# Reading a Binding Site: A Minibinder on a Gnk2-Homologous Domain

The most distinctive feature of this site is a tryptophan on one of the target's strands: a broad, flat, mostly greasy side chain that a binder can cover. The target is the Gnk2-homologous domain-containing protein from the 50 kb inversion clade, and the binder is an 88-residue minibinder built from helices.

Target sequence: MGKTIHQLQIFLQTNVTNMPYSNYLAISSVFFFLFSSSFFFSTKATPIYTSHVCTDSTKNQPNTTFQTNLNLLLSSLSSLSSNATEPTQFYKTTIATETPNPVKGLFLCRGDTLASACYDCVTTAATDLKRWCPVQKEAIIWYDVCMVRYSNHYLNNIVPKLRM

Starting binder sequence: MTPKEYKEKLQEAVEEIKEYLEENKDYLKPSSLAFYNARVDSIQEQIDSVDPDDEENYPELQQIQQILNRILSNVQARIAAGKAAAAQ

In silico complex, binder last:
Amino acid sequence: MGKTIHQLQIFLQTNVTNMPYSNYLAISSVFFFLFSSSFFFSTKATPIYTSHVCTDSTKNQPNTTFQTNLNLLLSSLSSLSSNATEPTQFYKTTIATETPNPVKGLFLCRGDTLASACYDCVTTAATDLKRWCPVQKEAIIWYDVCMVRYSNHYLNNIVPKLRM
Amino acid sequence: MTPKEYKEKLQEAVEEIKEYLEENKDYLKPSSLAFYNARVDSIQEQIDSVDPDDEENYPELQQIQQILNRILSNVQARIAAGKAAAAQ
Repeated sequence: MGKTIHQLQIFLQTNVTNMPYSNYLAISSVFFFLFSSSFFFSTKATPIYTSHVCTDSTKNQPNTTFQTNLNLLLSSLSSLSSNATEPTQFYKTTIATETPNPVKGLFLCRGDTLASACYDCVTTAATDLKRWCPVQKEAIIWYDVCMVRYSNHYLNNIVPKLRM
Repeated sequence: MTPKEYKEKLQEAVEEIKEYLEENKDYLKPSSLAFYNARVDSIQEQIDSVDPDDEENYPELQQIQQILNRILSNVQARIAAGKAAAAQ
């Protein structure tokens, strides 16, 4: 098993390409500076982004009432995350349940994170979701220490069920 | 590597990470294991959605590989910390 993981690590660190061209030294220099600048300019509380998905089925349909409820939801998740500790670094909440524009959301923090790191991550996620998914009614974002998800429908089981 | 071979390699990588997590779950806090399992399930869905016959998707496969590399590095660090704590 350890040797299998070493082989996997080697593969994942390999540059995979269909093309033999690798003459982008200027690009490498830019990437190095960008990583260094981000690290030095970021506060120590800034989480490391990994990926996000904006669900395209709701694209180009802004709804100011939904957006207001989403802002309330994301603010609520940020507040809840400030008290997140083992075993309950997972929270789910709903805004505007009995209206035409409900929004449901949740966060999950990695179990070895302090409540302050969880808070910083969920708060950053809330900002980035509003920036990167401005018109979608469903989205998910992942960082190295947390994830945040929202939907105008029920939440599926993509997040582990801590109670069920 | 062709896009089809690349997608298959990424599928194999996901399975190996799942196995590694299961074998070492006792060195992880329960919510950390839940976090990584959810992350890997999300990546599996992303890989499954990639059409390997469309060469325009090659950069998405490269992005998935970068994400998997970060996940593995993170998981290894957390398991190592758990092993070190157990050795105390």

That tryptophan is target W142. In the starting model, F35, R39 and S42 on the binder's helix 2 all rest against it. Binder helices 1 and 3 lie along a target helix that presents I5, L8, F11 and L12. Between these regions sits a charged patch with target R110 and D112.

Every structure here is a computed model, and every gain, loss or neutral result is likewise a calculation, not a laboratory measurement. Each design below makes one change to the template, meaning the best design so far. Try to guess each answer before reading it.

## Helix 3, helix 2 and the edge of helix 1

Is N69→S likely to make the binder stickier toward the target?

Prediction: No, likely unchanged. The template stays as it is. Binder residue 69 is on helix 3, where asparagine lies against target L12, and serine keeps that contact. A plausible reason is that neither small polar side chain gains much from a greasy leucine.

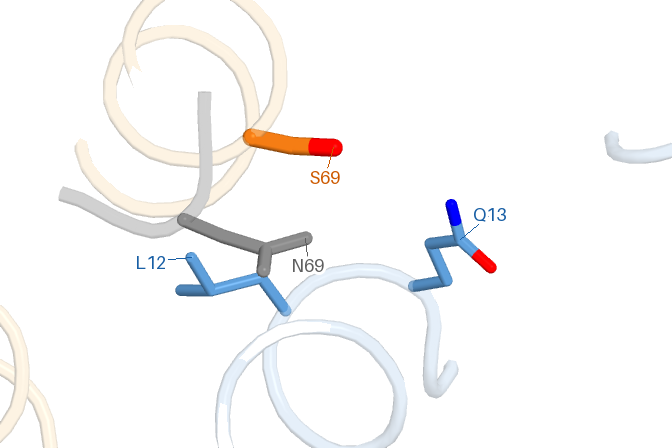
Close-up of N69→S, with the old side chain gray, the new one orange, and target residues L12 and Q13 blue. Only one of the repeated predictions is pictured each time, with dashes for its possible hydrogen bonds; the text counts only contacts that most of the models share.

Compare the R39→Y variant with the template: which binds the target more tightly?

Prediction: Neither; they look equivalent. The template is kept. On helix 2, the binder's arginine hydrogen-bonds to target T50 and S51 and lies against W142. Tyrosine gives up those hydrogen bonds but touches T50 and W142. Its aromatic contact may make up for the lost polar ones.

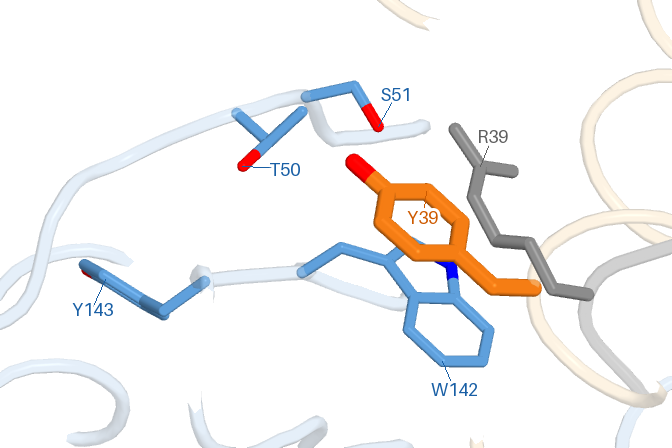
Close-up of R39→Y with target residues T50, S51, W142 and Y143.

How would Q62→S change the binder's engagement with the target?

Prediction: It leaves engagement unchanged, so the template stands. The helix 3 glutamine's side chain hydrogen-bonds to the backbone of target V16. The shorter serine loses that bond and only grazes T17, while binder Y58 loses its contact with N18. Water may satisfy the freed polar groups, which would soften the loss.

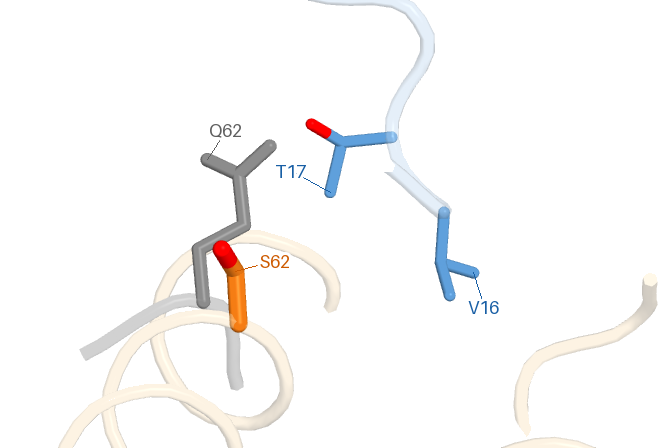
Close-up of Q62→S with target residues V16 and T17.

Is the Y6→Q variant going to bind the target worse?

Prediction: No, about equally. The template does not change. Tyrosine 6, on binder helix 1, covers target V16; glutamine finds no lasting partner. Binder M1 also leaves V16, and Y58 leaves T17 and N18. In exchange, binder Q66 reaches V16 and Q76 reaches I5, which may balance the account.

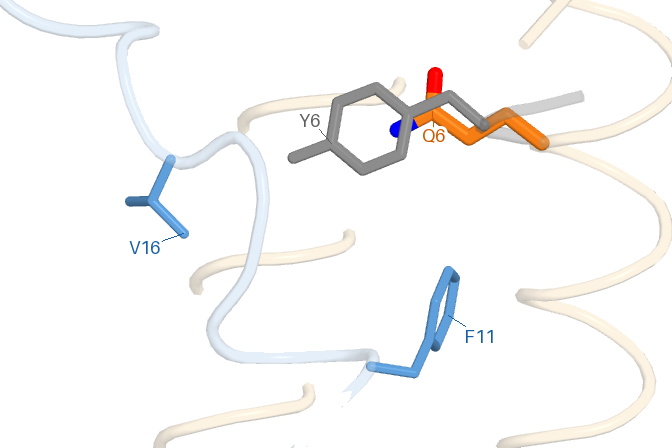
Close-up of Y6→Q with target residues F11 and V16.

## Helix 2 over the target's strands

Does F35→Q improve binding to the target?

Prediction: No, it makes binding far worse. The template is retained. The binder's phenylalanine sits among target L108, R110, W142, D144, V145 and C146. With glutamine, the model gives no dependable placement, so its new contacts cannot be read. The likely problem is polarity: an amide is a poor replacement for an aromatic ring beside leucine, tryptophan and valine.

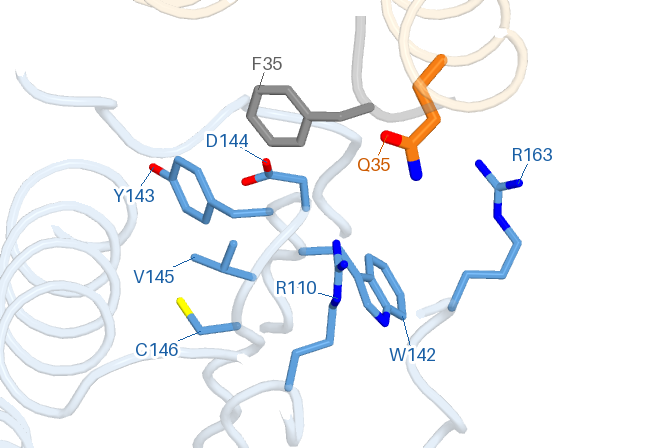
Close-up of F35→Q with target residues R110, W142, Y143, D144, V145, C146 and R163.

Is S42→F likely to make the binder stickier toward the target?

Prediction: Yes, likely far stickier. This design becomes the template. Serine 42, farther along helix 2, touches only target W142. Phenylalanine reaches V53, I140, W142, V159, P160 and L162. Elsewhere, the side chain of binder E45 hydrogen-bonds to the backbone of L162, I67 meets S51, and R78 lies against R110. The probable driver is size and greasiness: a large nonpolar ring suits these mostly nonpolar neighbors.

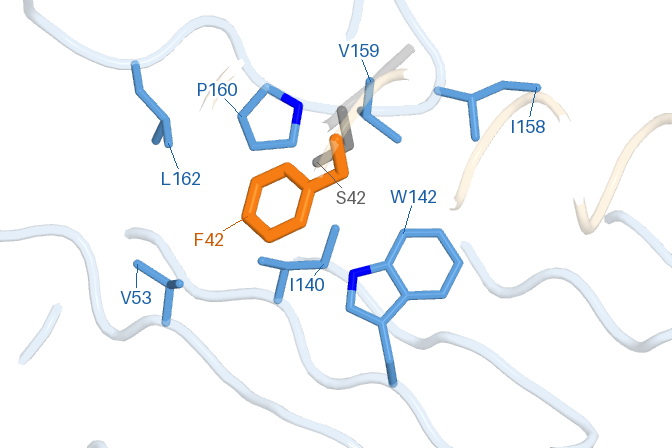
Close-up of S42→F with target residues V53, I140, W142, I158, V159, P160 and L162.

## From helix 1 back to the tryptophan

Compare the N24→M variant with the template: which binds the target more tightly?

Prediction: Neither; they look equivalent. The template, now carrying F42, stays. Asparagine 24 on binder helix 1 only brushes target M1, and methionine holds no stable contact. Binder R70 gains a hydrogen bond to the backbone of T50, and Q76 gains one to Q9, yet the prediction does not move. The contacts do not explain why those gains count for so little.

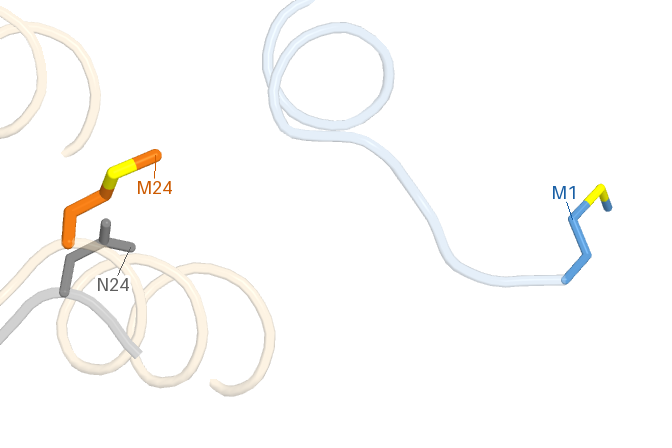
Close-up of N24→M with target residue M1.

How would R39→W change the binder's engagement with the target?

Prediction: It leaves engagement unchanged, and the template remains. In this template, arginine 39 lies against target W142; tryptophan covers both T50 and W142. Binder N74 also gains a hydrogen bond to the backbone of D144. However, binder F42 loses P160 and L162, and E23 loses M1. The added aromatic contact may simply be offset by those losses.

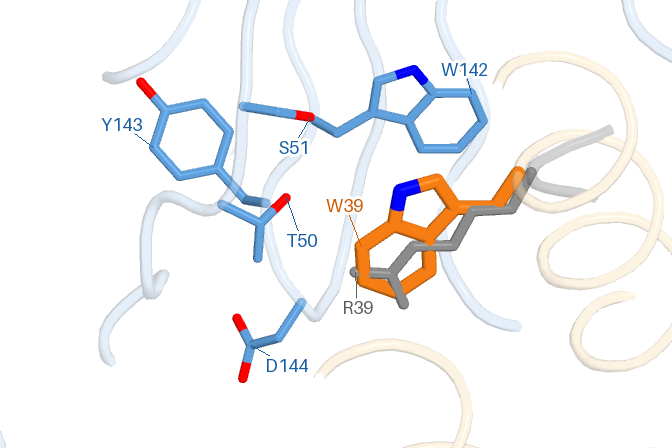
Close-up of R39→W with target residues T50, S51, W142, Y143 and D144.

Is the Y6→L variant going to bind the target worse?

Prediction: No, about equally. The template is kept. Tyrosine on helix 1 rests on target V16, whereas leucine turns up against F11. Binder M1 loses its contact with V16 and a backbone-to-backbone hydrogen bond with T17, and Y58 leaves V16. One nonpolar contact replacing another may account for much of the balance.

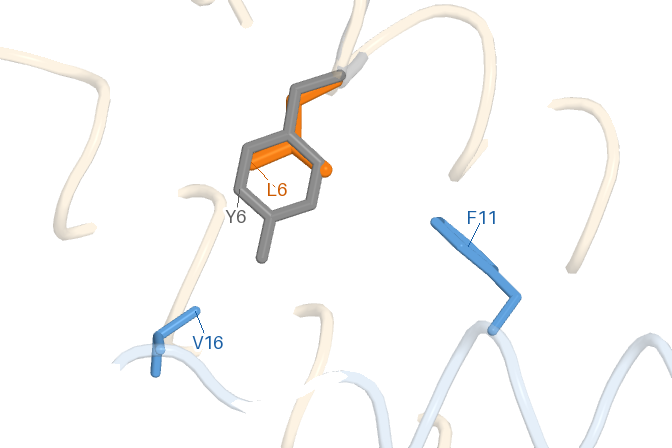
Close-up of Y6→L with target residues F11 and V16.

## Along helix 2, from F42 to S31

Does F42→V improve binding to the target?

Prediction: No, it makes binding far worse. The template keeps its phenylalanine. Valine still touches target W142 and V159 but loses V53, I140, P160 and L162. Small gains appear nearby, with binder A38 meeting I158, D41 meeting V159 and Y6 meeting F11, while R78 leaves R110. Size is the likely reason: valine is greasy too, but too small to cover the same surface.

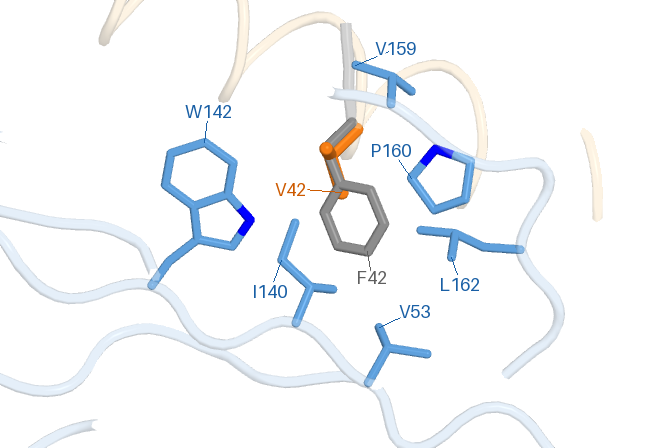
Close-up of F42→V with target residues V53, I140, W142, V159, P160 and L162.

Is S31→L likely to make the binder stickier toward the target?

Prediction: Yes, likely stickier. This design becomes the template. Serine 31, near the start of helix 2, makes only light contact with target E86, P87, Q89, C109 and G111. Leucine settles against Q89. Binder K29 gains G111, F35 gains M147 and R70 gains T50, although F42 loses V159, P160 and L162. Leucine's larger nonpolar surface may help, but the mixed contacts explain the gain only in part.

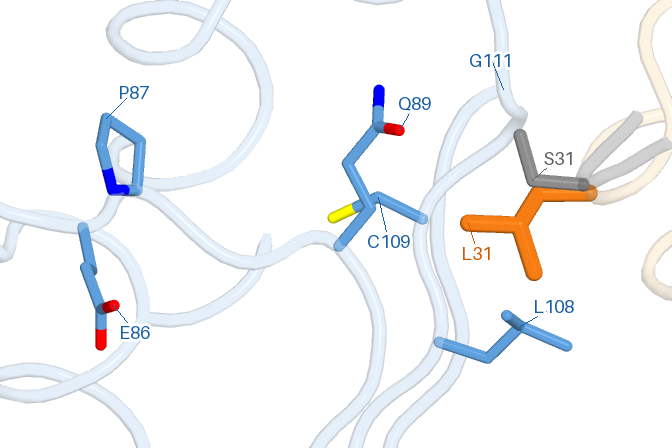
Close-up of S31→L with target residues E86, P87, Q89, L108, C109 and G111.

Compare the D41→T variant with the template: which binds the target more tightly?

Prediction: Neither; they look equivalent. The template, now with L31 and F42, stays. Aspartate 41 on helix 2 forms a salt bridge with target R163, and threonine leaves that arginine without a partner here. The loss may cost little because a salt bridge must first pay to strip water from both charges.

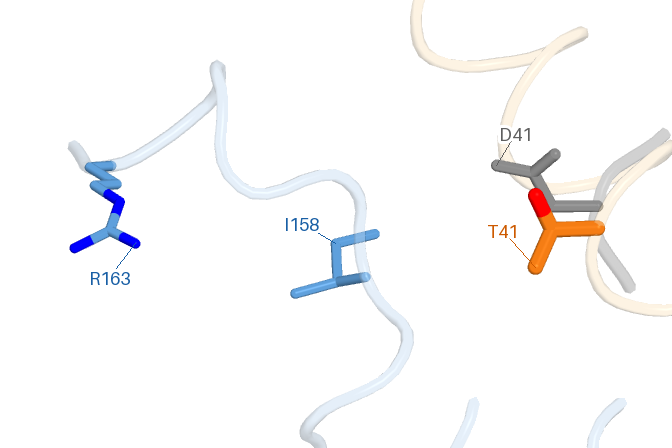
Close-up of D41→T with target residues I158 and R163.

## Helices 3 and 1 on the target's helix

How would Q65→S change the binder's engagement with the target?

Prediction: It leaves engagement unchanged, so the template stands. Glutamine 65 on binder helix 3 lies on target L12, and its side chain hydrogen-bonds to the backbone of F11, L12 and T14. Serine keeps only the bond to L12's backbone, and binder L72 loses L12. New contacts from Y6 to F11 and N15, and from Q66 to V16, may compensate.

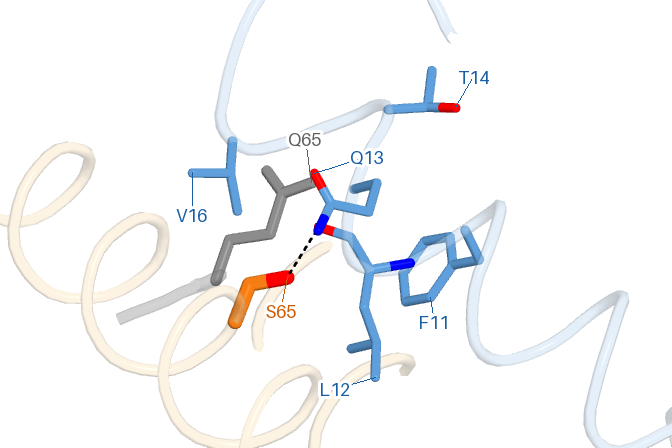
Close-up of Q65→S with target residues F11, L12, Q13, T14 and V16.

Is the E16→I variant going to bind the target worse?

Prediction: No, about equally. The template does not change. Glutamate 16 on binder helix 1 touches target T4; isoleucine touches T4 and L8, and binder Y6 gains F11. The extra greasy contact is perhaps too modest to shift the result.

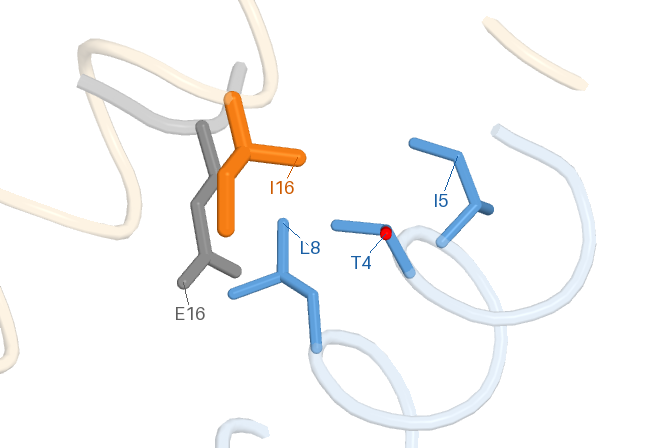
Close-up of E16→I with target residues T4, I5 and L8.

Does N69→H improve binding to the target?

Prediction: No, it makes binding worse. The template is retained. On helix 3, histidine keeps the asparagine's contact with target L12 and adds Q13. Binder E16 gains a salt bridge with K3, but N74 loses its hydrogen bond to D144. Histidine's bulk may be less welcome here than a small side chain, though the contacts do not settle the matter.

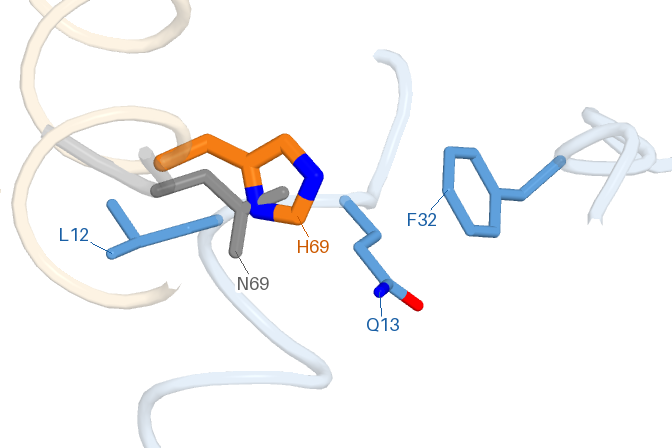
Close-up of N69→H with target residues L12, Q13 and F32.

Is P3→S likely to make the binder stickier toward the target?

Prediction: No, likely unchanged. The template remains. Proline 3, at the beginning of binder helix 1, leans on target N18, while serine makes no lasting contact. A lone contact with a polar residue probably contributes little.

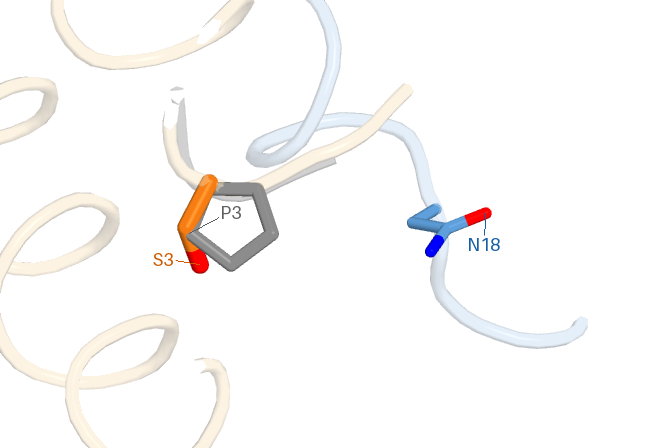
Close-up of P3→S with target residue N18.

## Beside L108 and the charged patch

Compare the A38→R variant with the template: which binds the target more tightly?

Prediction: The template does, by a wide margin, and it is kept. Alanine 38 on helix 2 sits lightly beside target W142. Arginine lies against L108 instead; binder F42 gains V159, but N74 loses its hydrogen bond to D144. A long, charged side chain is probably a poor match for this largely nonpolar spot.

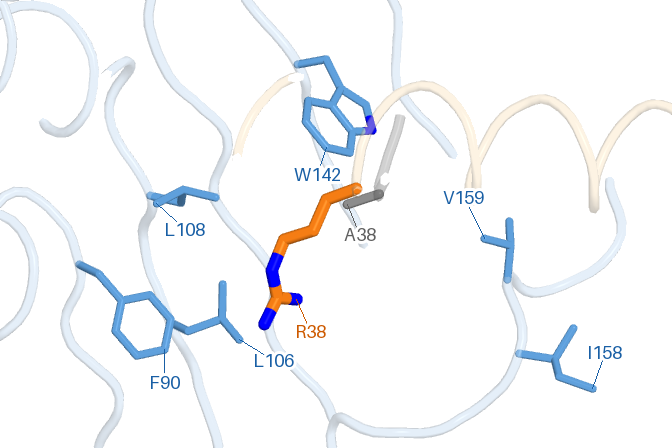
Close-up of A38→R with target residues F90, L106, L108, W142, I158 and V159.

How would R78→E change the binder's engagement with the target?

Prediction: It strengthens engagement, and this design becomes the template. Arginine 78 on helix 3 forms a salt bridge with target D112 but also crowds R110, which carries the same charge. Glutamate lies against D112, so one like-charge clash replaces another. Binder Y36 gains a hydrogen bond to R110, and F42 gains V159 and P160; R70 loses T50, and N74 loses D144. Easing the repulsion at R110 may help, but the contacts leave the gain only partly explained.

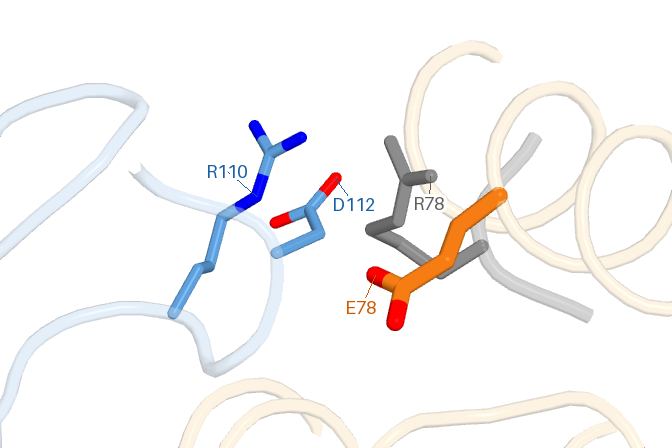
Close-up of R78→E with target residues R110 and D112.

## The resulting complex

The best design overall combines S31→L, S42→F and R78→E, and is predicted to bind far better than the starting binder.

Final binder sequence: MTPKEYKEKLQEAVEEIKEYLEENKDYLKPLSLAFYNARVDFIQEQIDSVDPDDEENYPELQQIQQILNRILSNVQAEIAAGKAAAAQ

In its model, F42 covers target V53, I140, W142, V159, P160 and L162. F35 fills the neighboring area from L108 to M147, and Y36 hydrogen-bonds to R110.

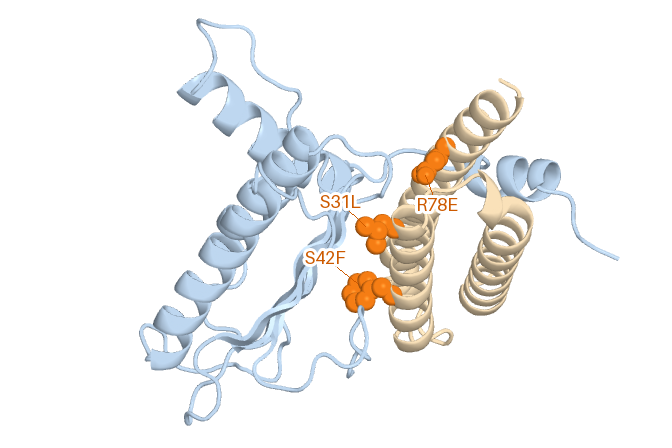
The whole final complex, with the target pale blue, the binder pale orange, and the side chains that differ from the start shown as orange spheres.

## What this target wants from a binder

The predictions favor a large aromatic anchor on each side of target W142. At binder position 42, phenylalanine far outperforms both serine and valine, so being nonpolar is not enough: the side chain also needs size. At position 35, phenylalanine is strongly preferred to glutamine; other greasy residues remain untested there. Between them, position 38 favors small alanine over long, charged arginine.

At position 31, leucine is favored over serine. At position 78, glutamate is favored over arginine, but it still sits near target D112, so this is weak support for any general charge rule. At position 69, asparagine and serine look equivalent while histidine looks worse, which suggests keeping that side chain small.

Other positions are more forgiving. Position 39 accepts arginine, tyrosine or tryptophan, and position 6 accepts tyrosine, glutamine or leucine. The single changes tried at positions 3, 16, 24, 41, 62 and 65 are also roughly neutral, even where a hydrogen bond or salt bridge disappears. For this target, the predictions favor protecting the greasy contacts around W142 first, avoiding polar or undersized replacements for the two phenylalanines, and not counting on any single polar contact at the rim to improve binding.